# Fitting a nanobody to a Mycoplasma YokE-like PH domain

An arginine juts from the middle of a short strand in this target, a YokE-like PH domain-containing protein from Mycoplasma. That strand and a neighbouring helix form the site for a designed nanobody. Every structure and binding effect here is a computer prediction, not a measurement.

Target sequence: MKTKQQIINDLKTNLSDHIDLIDKKEFESLVKFFFDNEEIVELLVVGIENQAWLITLTNQRIFFVKKHNLYNNIIQQYGLEQLKDLRLSSLADQANLTFILNNDQTIRAEEISLNQAQSLAKKIARAHISWMSEINNKVIKPK

Starting nanobody: EVQLVESGGGVVQPGGSLRLSCVASRIDVEFNLMAWYRQTPGNQRDWLATISILGNTNYADSVKGRFTVSRDNAKNTVYLQMNSLRPEDTALYYCRDEDYDYWGQGTLVTVSS

Folding the sequences together gives this model.
């Protein structure tokens, strides 16, 4: 289990390739507000509506992060329990990954290699099962 | 080319059980919406069940509670467990990839005394 400082150190290493896409200091600050036992599972740059976004998958949430201006990001976040379904479509080596939320809202991540999309989908499915199991185990009914 | 090969059909008495298998090649069942359908002579193929990337399952009302769809990603196989079989379940059963509209050849299930 990683401390928040360990998560920040891993993020600095992984974000070096994405330095122009987000405000790194603001995003590192977001890690300070991770829930207990929340850790980053994957980072992936995708296209959404012709703009570059950073997907951040944790064991509890999915974040979509895009640079807004010099000092701010747009951050959309969803608990994994809000994910109703996930669809993958591909043509040749390119893929789209569609997130379907419980309210039937969709987010279509594009401009991803097939290997990247499959890797992310597998990690999402594993994290989703684990998280749903964890939150369901917290429900105890008295007699 | 994509191939879906169903197996496990046969003759069974009412109240009996069968497990159908669908082995896929050149697609990964893990990353596709996979489905089971059935067809009786002279009729359209009827949807029965689906299983998604997240492992979510959905069923037609006619089979809910009796049929269970599952998959084994390591074997690239989708299953349909059919319990409490009835004569009206007699049909040719098909596996389908919903995302790309690939169909298997079907496996025959006959439920009779």
């Amino acid at each position: 289990m990683k401390t928040k400082q360990q998560i920040i150190n891993d993020l600095k290493t992984n974000l070096s390739d994405h330095i122009d896409l987000i405000d790194k200091k603001e995003f590192e600050s977001l890690v300070k507000f991770f829930f207990d036992n929340e850790e980053i599972v994957e980072l992936l740059v995708v296209g959404i509506e012709n703009q570059a976004w950073l997907i951040t998958l944790t064991n509890q949430r999915i974040f979509f992060v895009k640079k807004h201006n010099l000092y701010n990001n747009i951050i959309q976040q969803y608990g994994l329990e809000q994910l109703k379904d996930l669809r993958l479509s591909s043509l040749a080596d390119q893929a789209n990954l569609t997130f379907i939320l419980n309210n039937d809202q969709t987010i279509r991540a594009e401009e991803i290699s097939l290997n990247q999309a499959q890797s992310l989908a597998k990690k999402i499915a594993r994290a989703h099962i684990s998280w749903m199991s964890e939150i369901n185990n917290k429900v105890i009914k008295p007699k | 080319e994509v191939q879906l090969v169903e197996s496990g059909g046969g003759v069974v008495q009412p109240g009996g059980s069968l497990r159908l298998s669908c082995v896929a090649s050149r697609i990964d069942v893990e990353f596709n919406l996979m489905a089971w359908y059935r067809q009786t002579p002279g009729n359209q193929r009827d949807w029965l069940a689906t299983i998604s990337i997240l492992g979510n399952t959905n069923y037609a009302d006619s089979v809910k509670g009796r049929f269970t769809v599952s998959r084994d990603n390591a074997k690239n196989t989708v299953y349909l467990q059919m319990n409490s079989l009835r004569p009206e379940d007699t049909a040719l059963y098909y596996c389908r990839d919903e995302d790309y509209d690939y169909w298997g050849q079907g496996t025959l299930v006959t439920v009779s005394s």

Numbering runs sequentially along each chain and follows no antibody scheme. The nanobody's CDR1 loop meets the target helix through Glu30 and Phe31. Its CDR2 lies along the strand, with Leu54 reaching across to the helix, while Asp99 in CDR3 pairs with the target's arginine, Arg87.

Each round changes the working design, the best nanobody so far, and its changes carry forward only if the prediction improves.

## Round 1: p.Phe31Trp and p.Tyr100His

With p.Phe31Trp and p.Tyr100His, predicted affinity decreases sharply. Phe31 originally nestles against target Leu88, Gln118 and Ala121, and Tyr100 hydrogen-bonds to the backbone of target Ser90. The variant cannot be placed reliably. Tryptophan may be too bulky, or histidine too short.

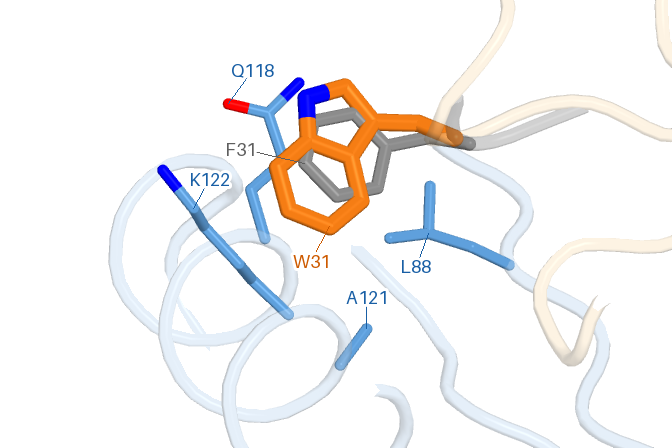
Position 31 with p.Phe31Trp, the old side chain gray, the new one orange, and target Leu88, Gln118, Ala121 and Lys122 blue. These views use one predicted model apiece and draw its polar contacts as dashes; a bond that most other predictions lack is treated as absent in the text.

## Round 2: p.Phe31His, p.Leu33Ile and p.Asn56Arg

Combining p.Phe31His, p.Leu33Ile and p.Asn56Arg is predicted to destabilize the complex greatly, and its geometry becomes uncertain. Histidine puts a more polar ring at a largely hydrophobic contact, and arginine may be too long to reproduce Asn56's hydrogen bond to the backbone of target Lys84.

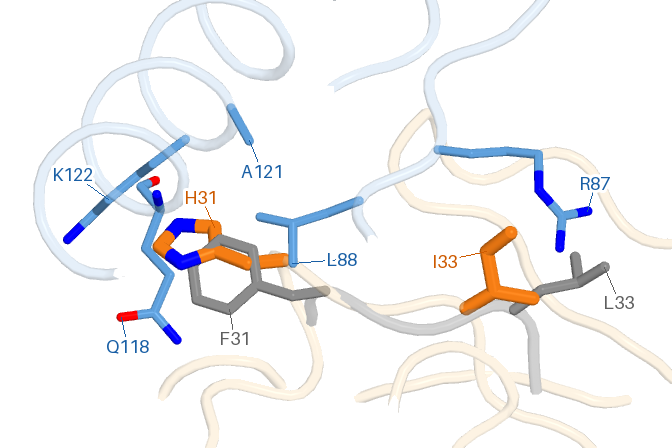
Changes p.Phe31His and p.Leu33Ile near target Arg87, Leu88, Gln118 and Ala121.

## Round 3: p.Leu33Ile, p.Asn56Thr and p.Asp99Asn

A nanobody carrying p.Leu33Ile, p.Asn56Thr and p.Asp99Asn is predicted to bind worse. Its new contacts are unclear. Leu33 only grazes target Arg87, so likelier causes are losing Asp99's charge or disturbing Asn56's bond to the target backbone.

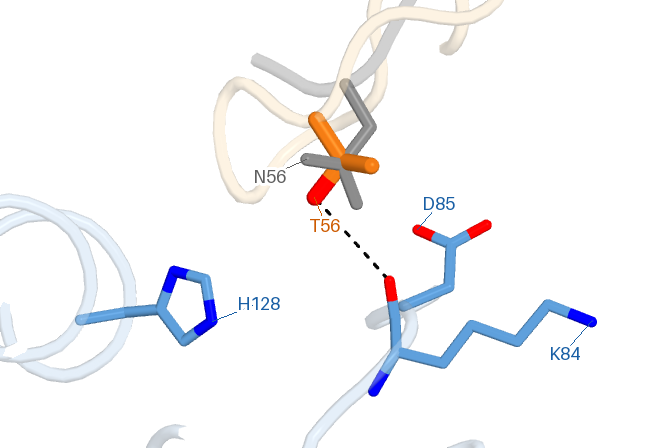
The p.Asn56Thr change beside target Lys84, Asp85 and His128.

## Round 4: p.Phe31Tyr, p.Leu33Arg and p.Ile53Val

After p.Phe31Tyr, p.Leu33Arg and p.Ile53Val, the modelled interface deteriorates badly, leaving no dependable arrangement. Ile53 normally rests against target Leu86 and Arg87, and valine offers them less surface. The added arginine could also repel Arg87, while tyrosine's hydroxyl may lack a partner.

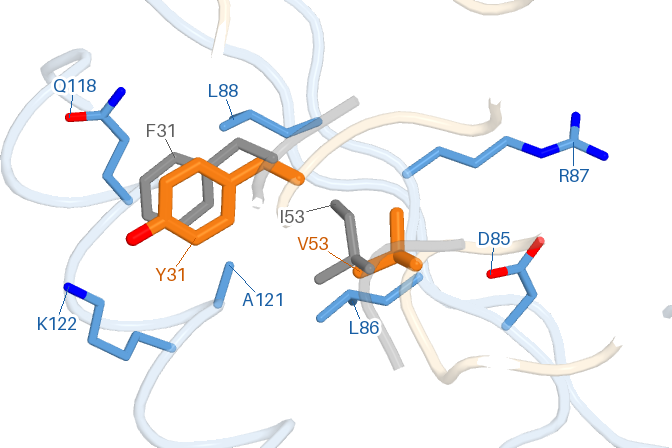
Changes p.Phe31Tyr and p.Ile53Val with target Leu86, Arg87, Leu88 and Ala121.

## Round 5: p.Glu30Phe, p.Leu33Arg and p.Ile53Phe

The variant with p.Glu30Phe, p.Leu33Arg and p.Ile53Phe is predicted to bind far more weakly. Its position is unresolved, but charge suggests a reason: it removes an acid beside target Lys122 and adds a base near target Arg87. A ring at 53 might also crowd the strand.

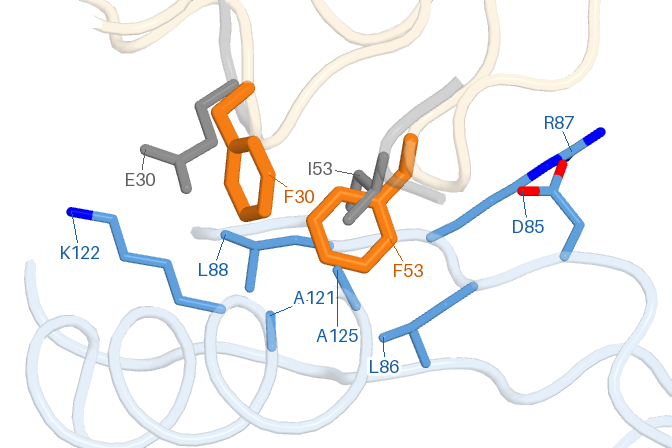
Changes p.Ile53Phe and p.Glu30Phe with target Leu86, Arg87 and Lys122.

## Round 6: p.Asp28Gln and p.Asp99Arg

Together, p.Asp28Gln and p.Asp99Arg decrease predicted affinity steeply. Asp28 merely brushes target Gln118, whereas Asp99 forms a salt bridge with target Arg87. Turning that attraction into repulsion is a plausible cause, although there is no trustworthy structure to confirm it.

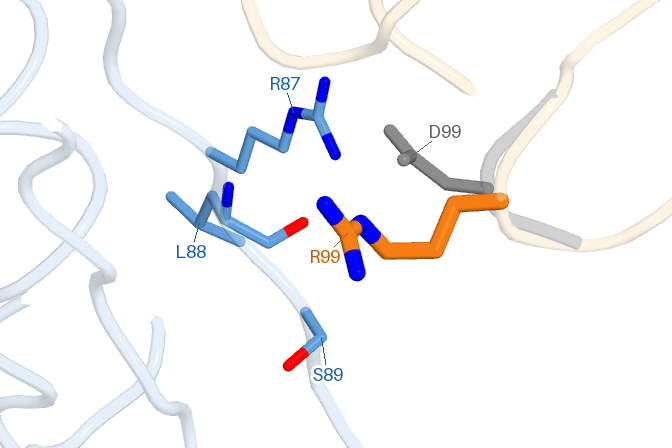
The p.Asp99Arg change beside target Arg87, Leu88 and Ser89.

## Round 7: p.Asp99Ser

On its own, p.Asp99Ser is predicted to destabilize the complex. The salt bridge to target Arg87 disappears, and serine finds no lasting contact in exchange. A small neutral side chain apparently cannot do the aspartate's job.

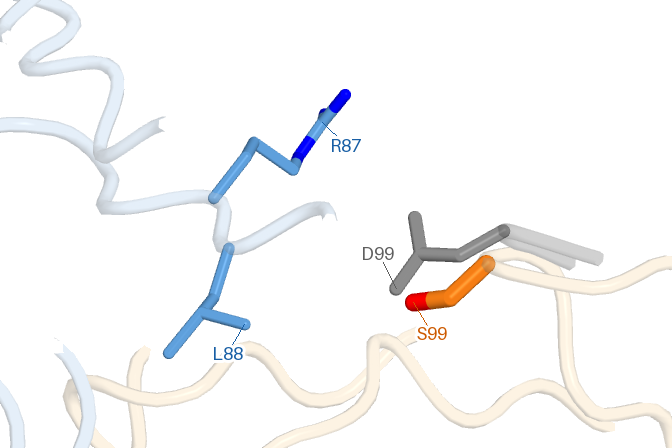
The p.Asp99Ser change with target Arg87 and Leu88.

## Round 8: p.Phe31Tyr, p.Leu33Val and p.Tyr100Ile

With p.Phe31Tyr, p.Leu33Val and p.Tyr100Ile, the nanobody is predicted to bind much worse, and no clear binding mode emerges. Isoleucine's side chain cannot hydrogen-bond to the backbone of target Ser90, and the extra hydroxyl at 31 may fit poorly against target Leu88 and Ala121.

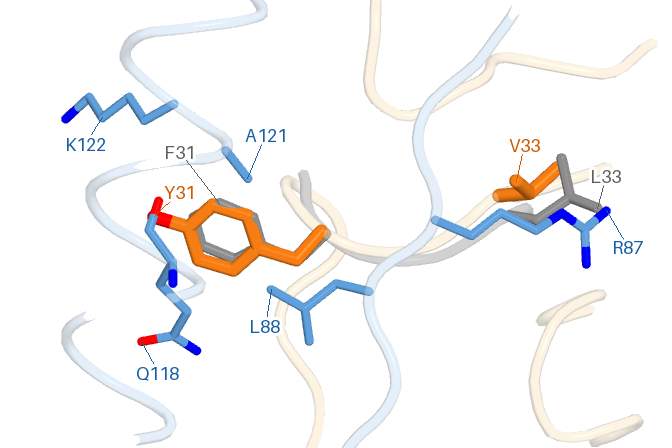
Changes p.Phe31Tyr and p.Leu33Val near target Arg87, Leu88 and Ala121.

## Round 9: p.Phe31Tyr, p.Asn56Arg and p.Asp99Asn

A large decrease in predicted affinity follows p.Phe31Tyr, p.Asn56Arg and p.Asp99Asn. These changes put the aromatic packing, a bond to the target backbone and the salt bridge at risk together. With the variant's placement in doubt, none can be singled out.

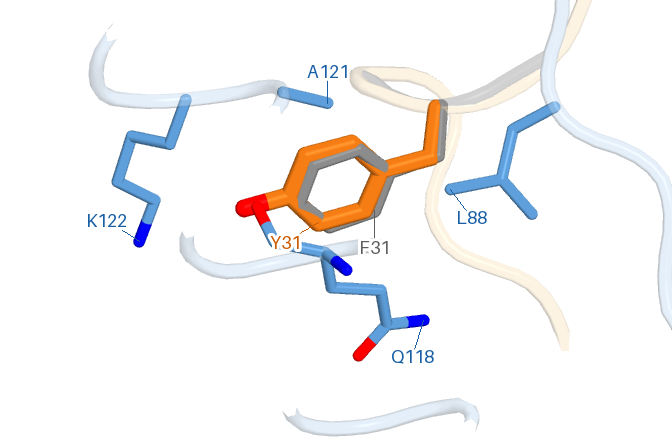
The p.Phe31Tyr change, overlaid on the working design's pose, with target Leu88, Gln118 and Ala121.

## Round 10: p.Asp28Glu, p.Phe31Thr and p.Asp99Tyr

Introducing p.Asp28Glu, p.Phe31Thr and p.Asp99Tyr makes the modelled interface deteriorate. The new contacts cannot be read with confidence. Threonine probably covers less of target Leu88 and Ala121 than phenylalanine does, and tyrosine has no charge to offer target Arg87.

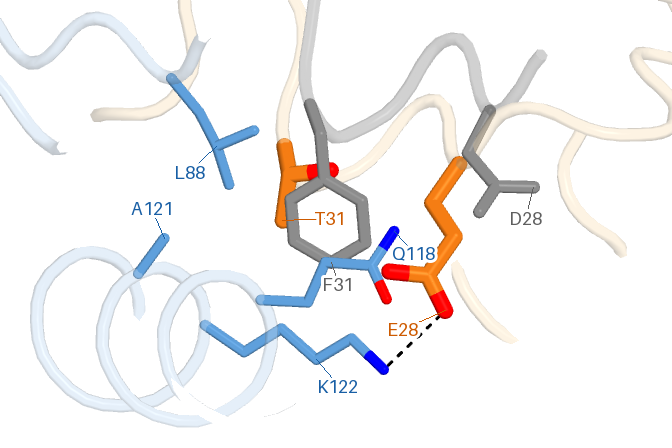
Changes p.Phe31Thr and p.Asp28Glu with target Leu88, Gln118 and Ala121.

## Round 11: p.Ile53Glu and p.Leu54Ile

The pair p.Ile53Glu and p.Leu54Ile is predicted to destabilize the complex severely. Ile53 lies on target Leu86 and Arg87, while Leu54 sits among target Leu83, Asp85, Leu86, Ala125 and His128. Burying a charge at 53 could be costly, but the variant yields no credible geometry, and this round cannot separate the changes.

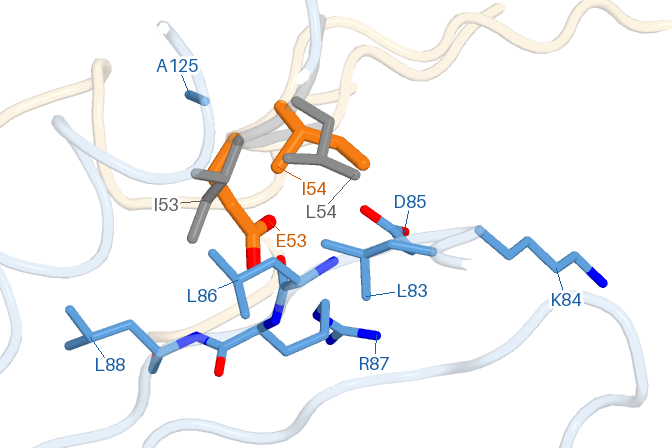
Changes p.Leu54Ile and p.Ile53Glu, overlaid on the working design's pose, with target Leu83, Asp85, Leu86 and Arg87.

## Round 12: p.Gly55Phe

With p.Gly55Phe, predicted affinity increases. Glycine makes no consistent contact, whereas the new ring leans on Ile129 in the target helix. The gain probably comes from covering more hydrophobic surface without giving up an existing side chain. Phe55 joins the working design.

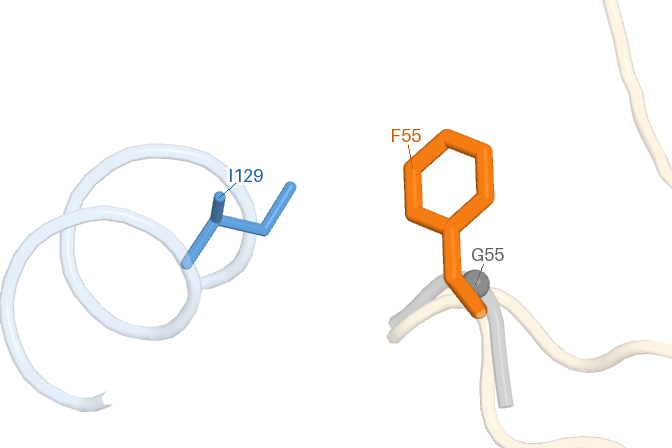
The p.Gly55Phe change beside target Ile129.

## Round 13: p.Ser52Asn and p.Leu54Ile

Adding p.Ser52Asn and p.Leu54Ile gives a nanobody predicted to bind more tightly, and both are kept. Asn52 retains serine's hydrogen bond to target Asp85, presses against that residue and also bonds to the backbone of target Lys84. Ile54 has the same neighbours as leucine did.

The added contacts suggest Asn52 as the source, though neither change is tested alone. Since isoleucine is accommodated here, Glu53 becomes the stronger suspect in round 11.

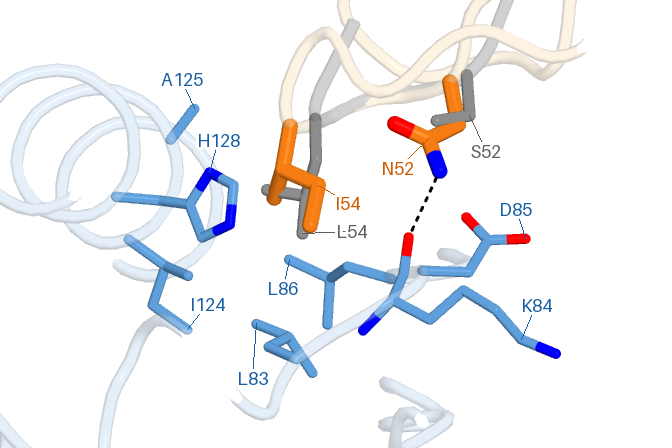
Changes p.Leu54Ile and p.Ser52Asn with target Lys84, Asp85, Leu86, Ala125 and His128.

## Round 14: p.Glu30Pro

Under p.Glu30Pro, the modelled interface deteriorates dramatically. Glu30 lies against target Lys122, but proline touches target Leu88 instead. Nearby, the nanobody's Asp28 gains a backbone hydrogen bond with target Gln118, and its Asn32 engages target Arg87 and Leu88.

Phe31, however, loses its hold on target Gln118, Ala121 and Lys122. Proline's rigid backbone seems to reshape CDR1, and the new contacts apparently cannot repay the lost helix packing.

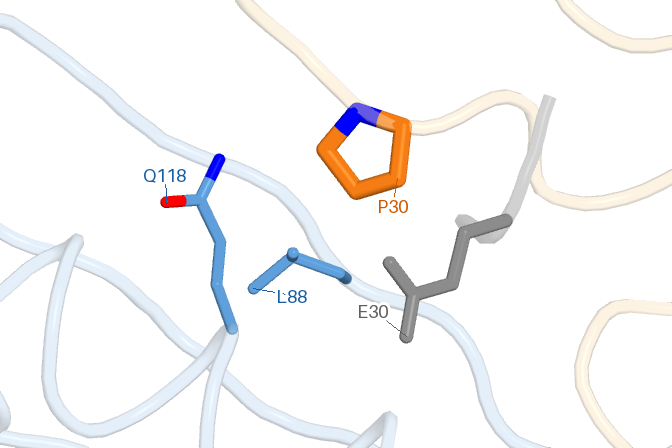
The p.Glu30Pro change with target Leu88 and Gln118, the old nanobody overlaid on the new pose.

## Round 15: p.Leu33Ser, p.Asn52Gln and p.Ile53Pro

The combination of p.Leu33Ser, p.Asn52Gln and p.Ile53Pro greatly decreases predicted affinity and leaves the nanobody's orientation unsettled. Leu33 and Ile53 both contact target Arg87 in the working design, and their replacements may weaken that packing. Proline could also distort CDR2, while glutamine may overshoot Asn52's hydrogen-bond partners.

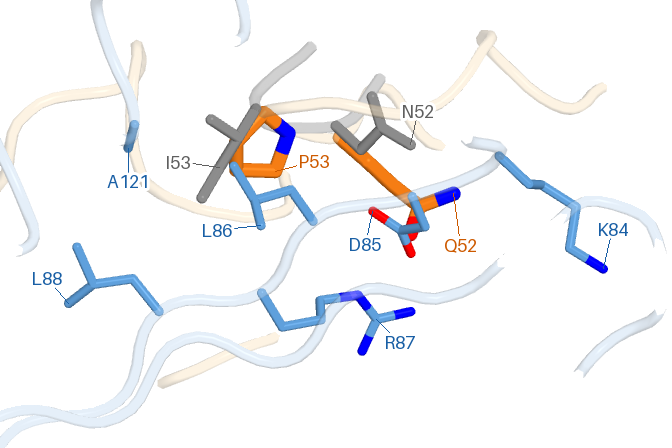
Changes p.Ile53Pro and p.Asn52Gln, overlaid on the working design's pose, with target Lys84, Asp85, Leu86 and Arg87.

## Round 16: p.Leu33Thr, p.Asn58Asp and p.Asp99Gln

Carrying p.Leu33Thr, p.Asn58Asp and p.Asp99Gln, the nanobody is predicted to bind better, so all three stay. By now Asp99 only skims target Arg87, and Gln99 replaces that marginal contact with a hydrogen bond to the backbone of target Leu88. Glutamine's longer reach may allow what serine could not manage.

Thr33 trades leucine's packing on Arg87 for glancing contact with target Asp85 and Arg87. Position 58 has no persistent partner before or after, so contacts explain no role for it. The credit belongs to the combination.

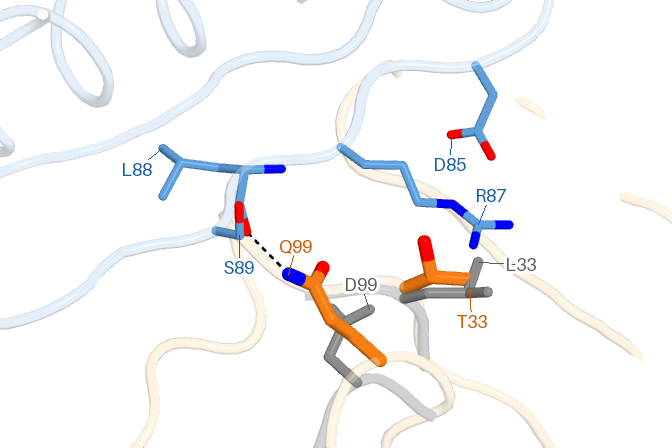
Changes p.Asp99Gln and p.Leu33Thr with target Asp85, Arg87, Leu88 and Ser89.

## The resulting nanobody

The round 16 design is the best overall and is predicted to bind far better than the start, with a confidently modelled interface. It carries p.Leu33Thr, p.Ser52Asn, p.Leu54Ile, p.Gly55Phe, p.Asn58Asp and p.Asp99Gln.

Final sequence: EVQLVESGGGVVQPGGSLRLSCVASRIDVEFNTMAWYRQTPGNQRDWLATINIIFNTDYADSVKGRFTVSRDNAKNTVYLQMNSLRPEDTALYYCRDEQYDYWGQGTLVTVSS

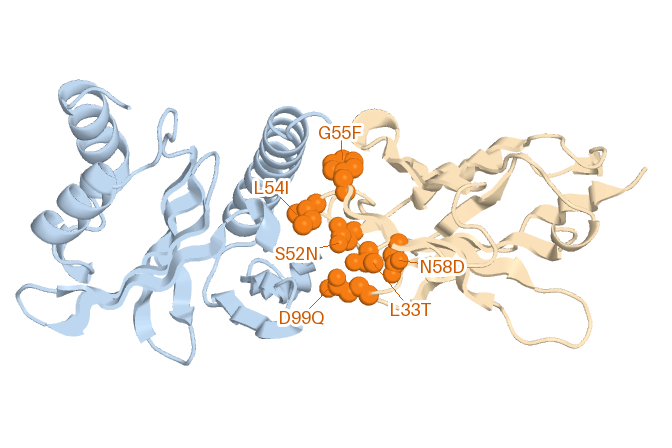
The whole final complex, with the target pale blue, the nanobody pale orange and side chains that differ from the start as orange spheres.

## What this target wants from a binder

The predictions favor a hydrophobic run in CDR2: Ile53 on target Leu86 and Arg87, leucine or isoleucine at 54 between strand and helix, and Phe55 on target Ala125 and Ile129. In CDR1, they favor Glu30 beside target Lys122 and Phe31 spanning target Leu88 and the helix.

Along the strand, they favor amide side chains that hydrogen-bond to the target backbone: Asn52 to Lys84, Asn56 to Leu83 and Lys84, and Gln99 to Leu88. Asn52 also bonds to target Asp85. Position 99 appears to need a polar partner within reach more than it needs a negative charge.

The clearest things to avoid are proline at 30 and serine at 99, each tested alone. Every variant that replaces Phe31, Ile53 or Tyr100, or puts arginine at 33, 56 or 99, is also predicted to bind worse, although those warnings all come from combined changes.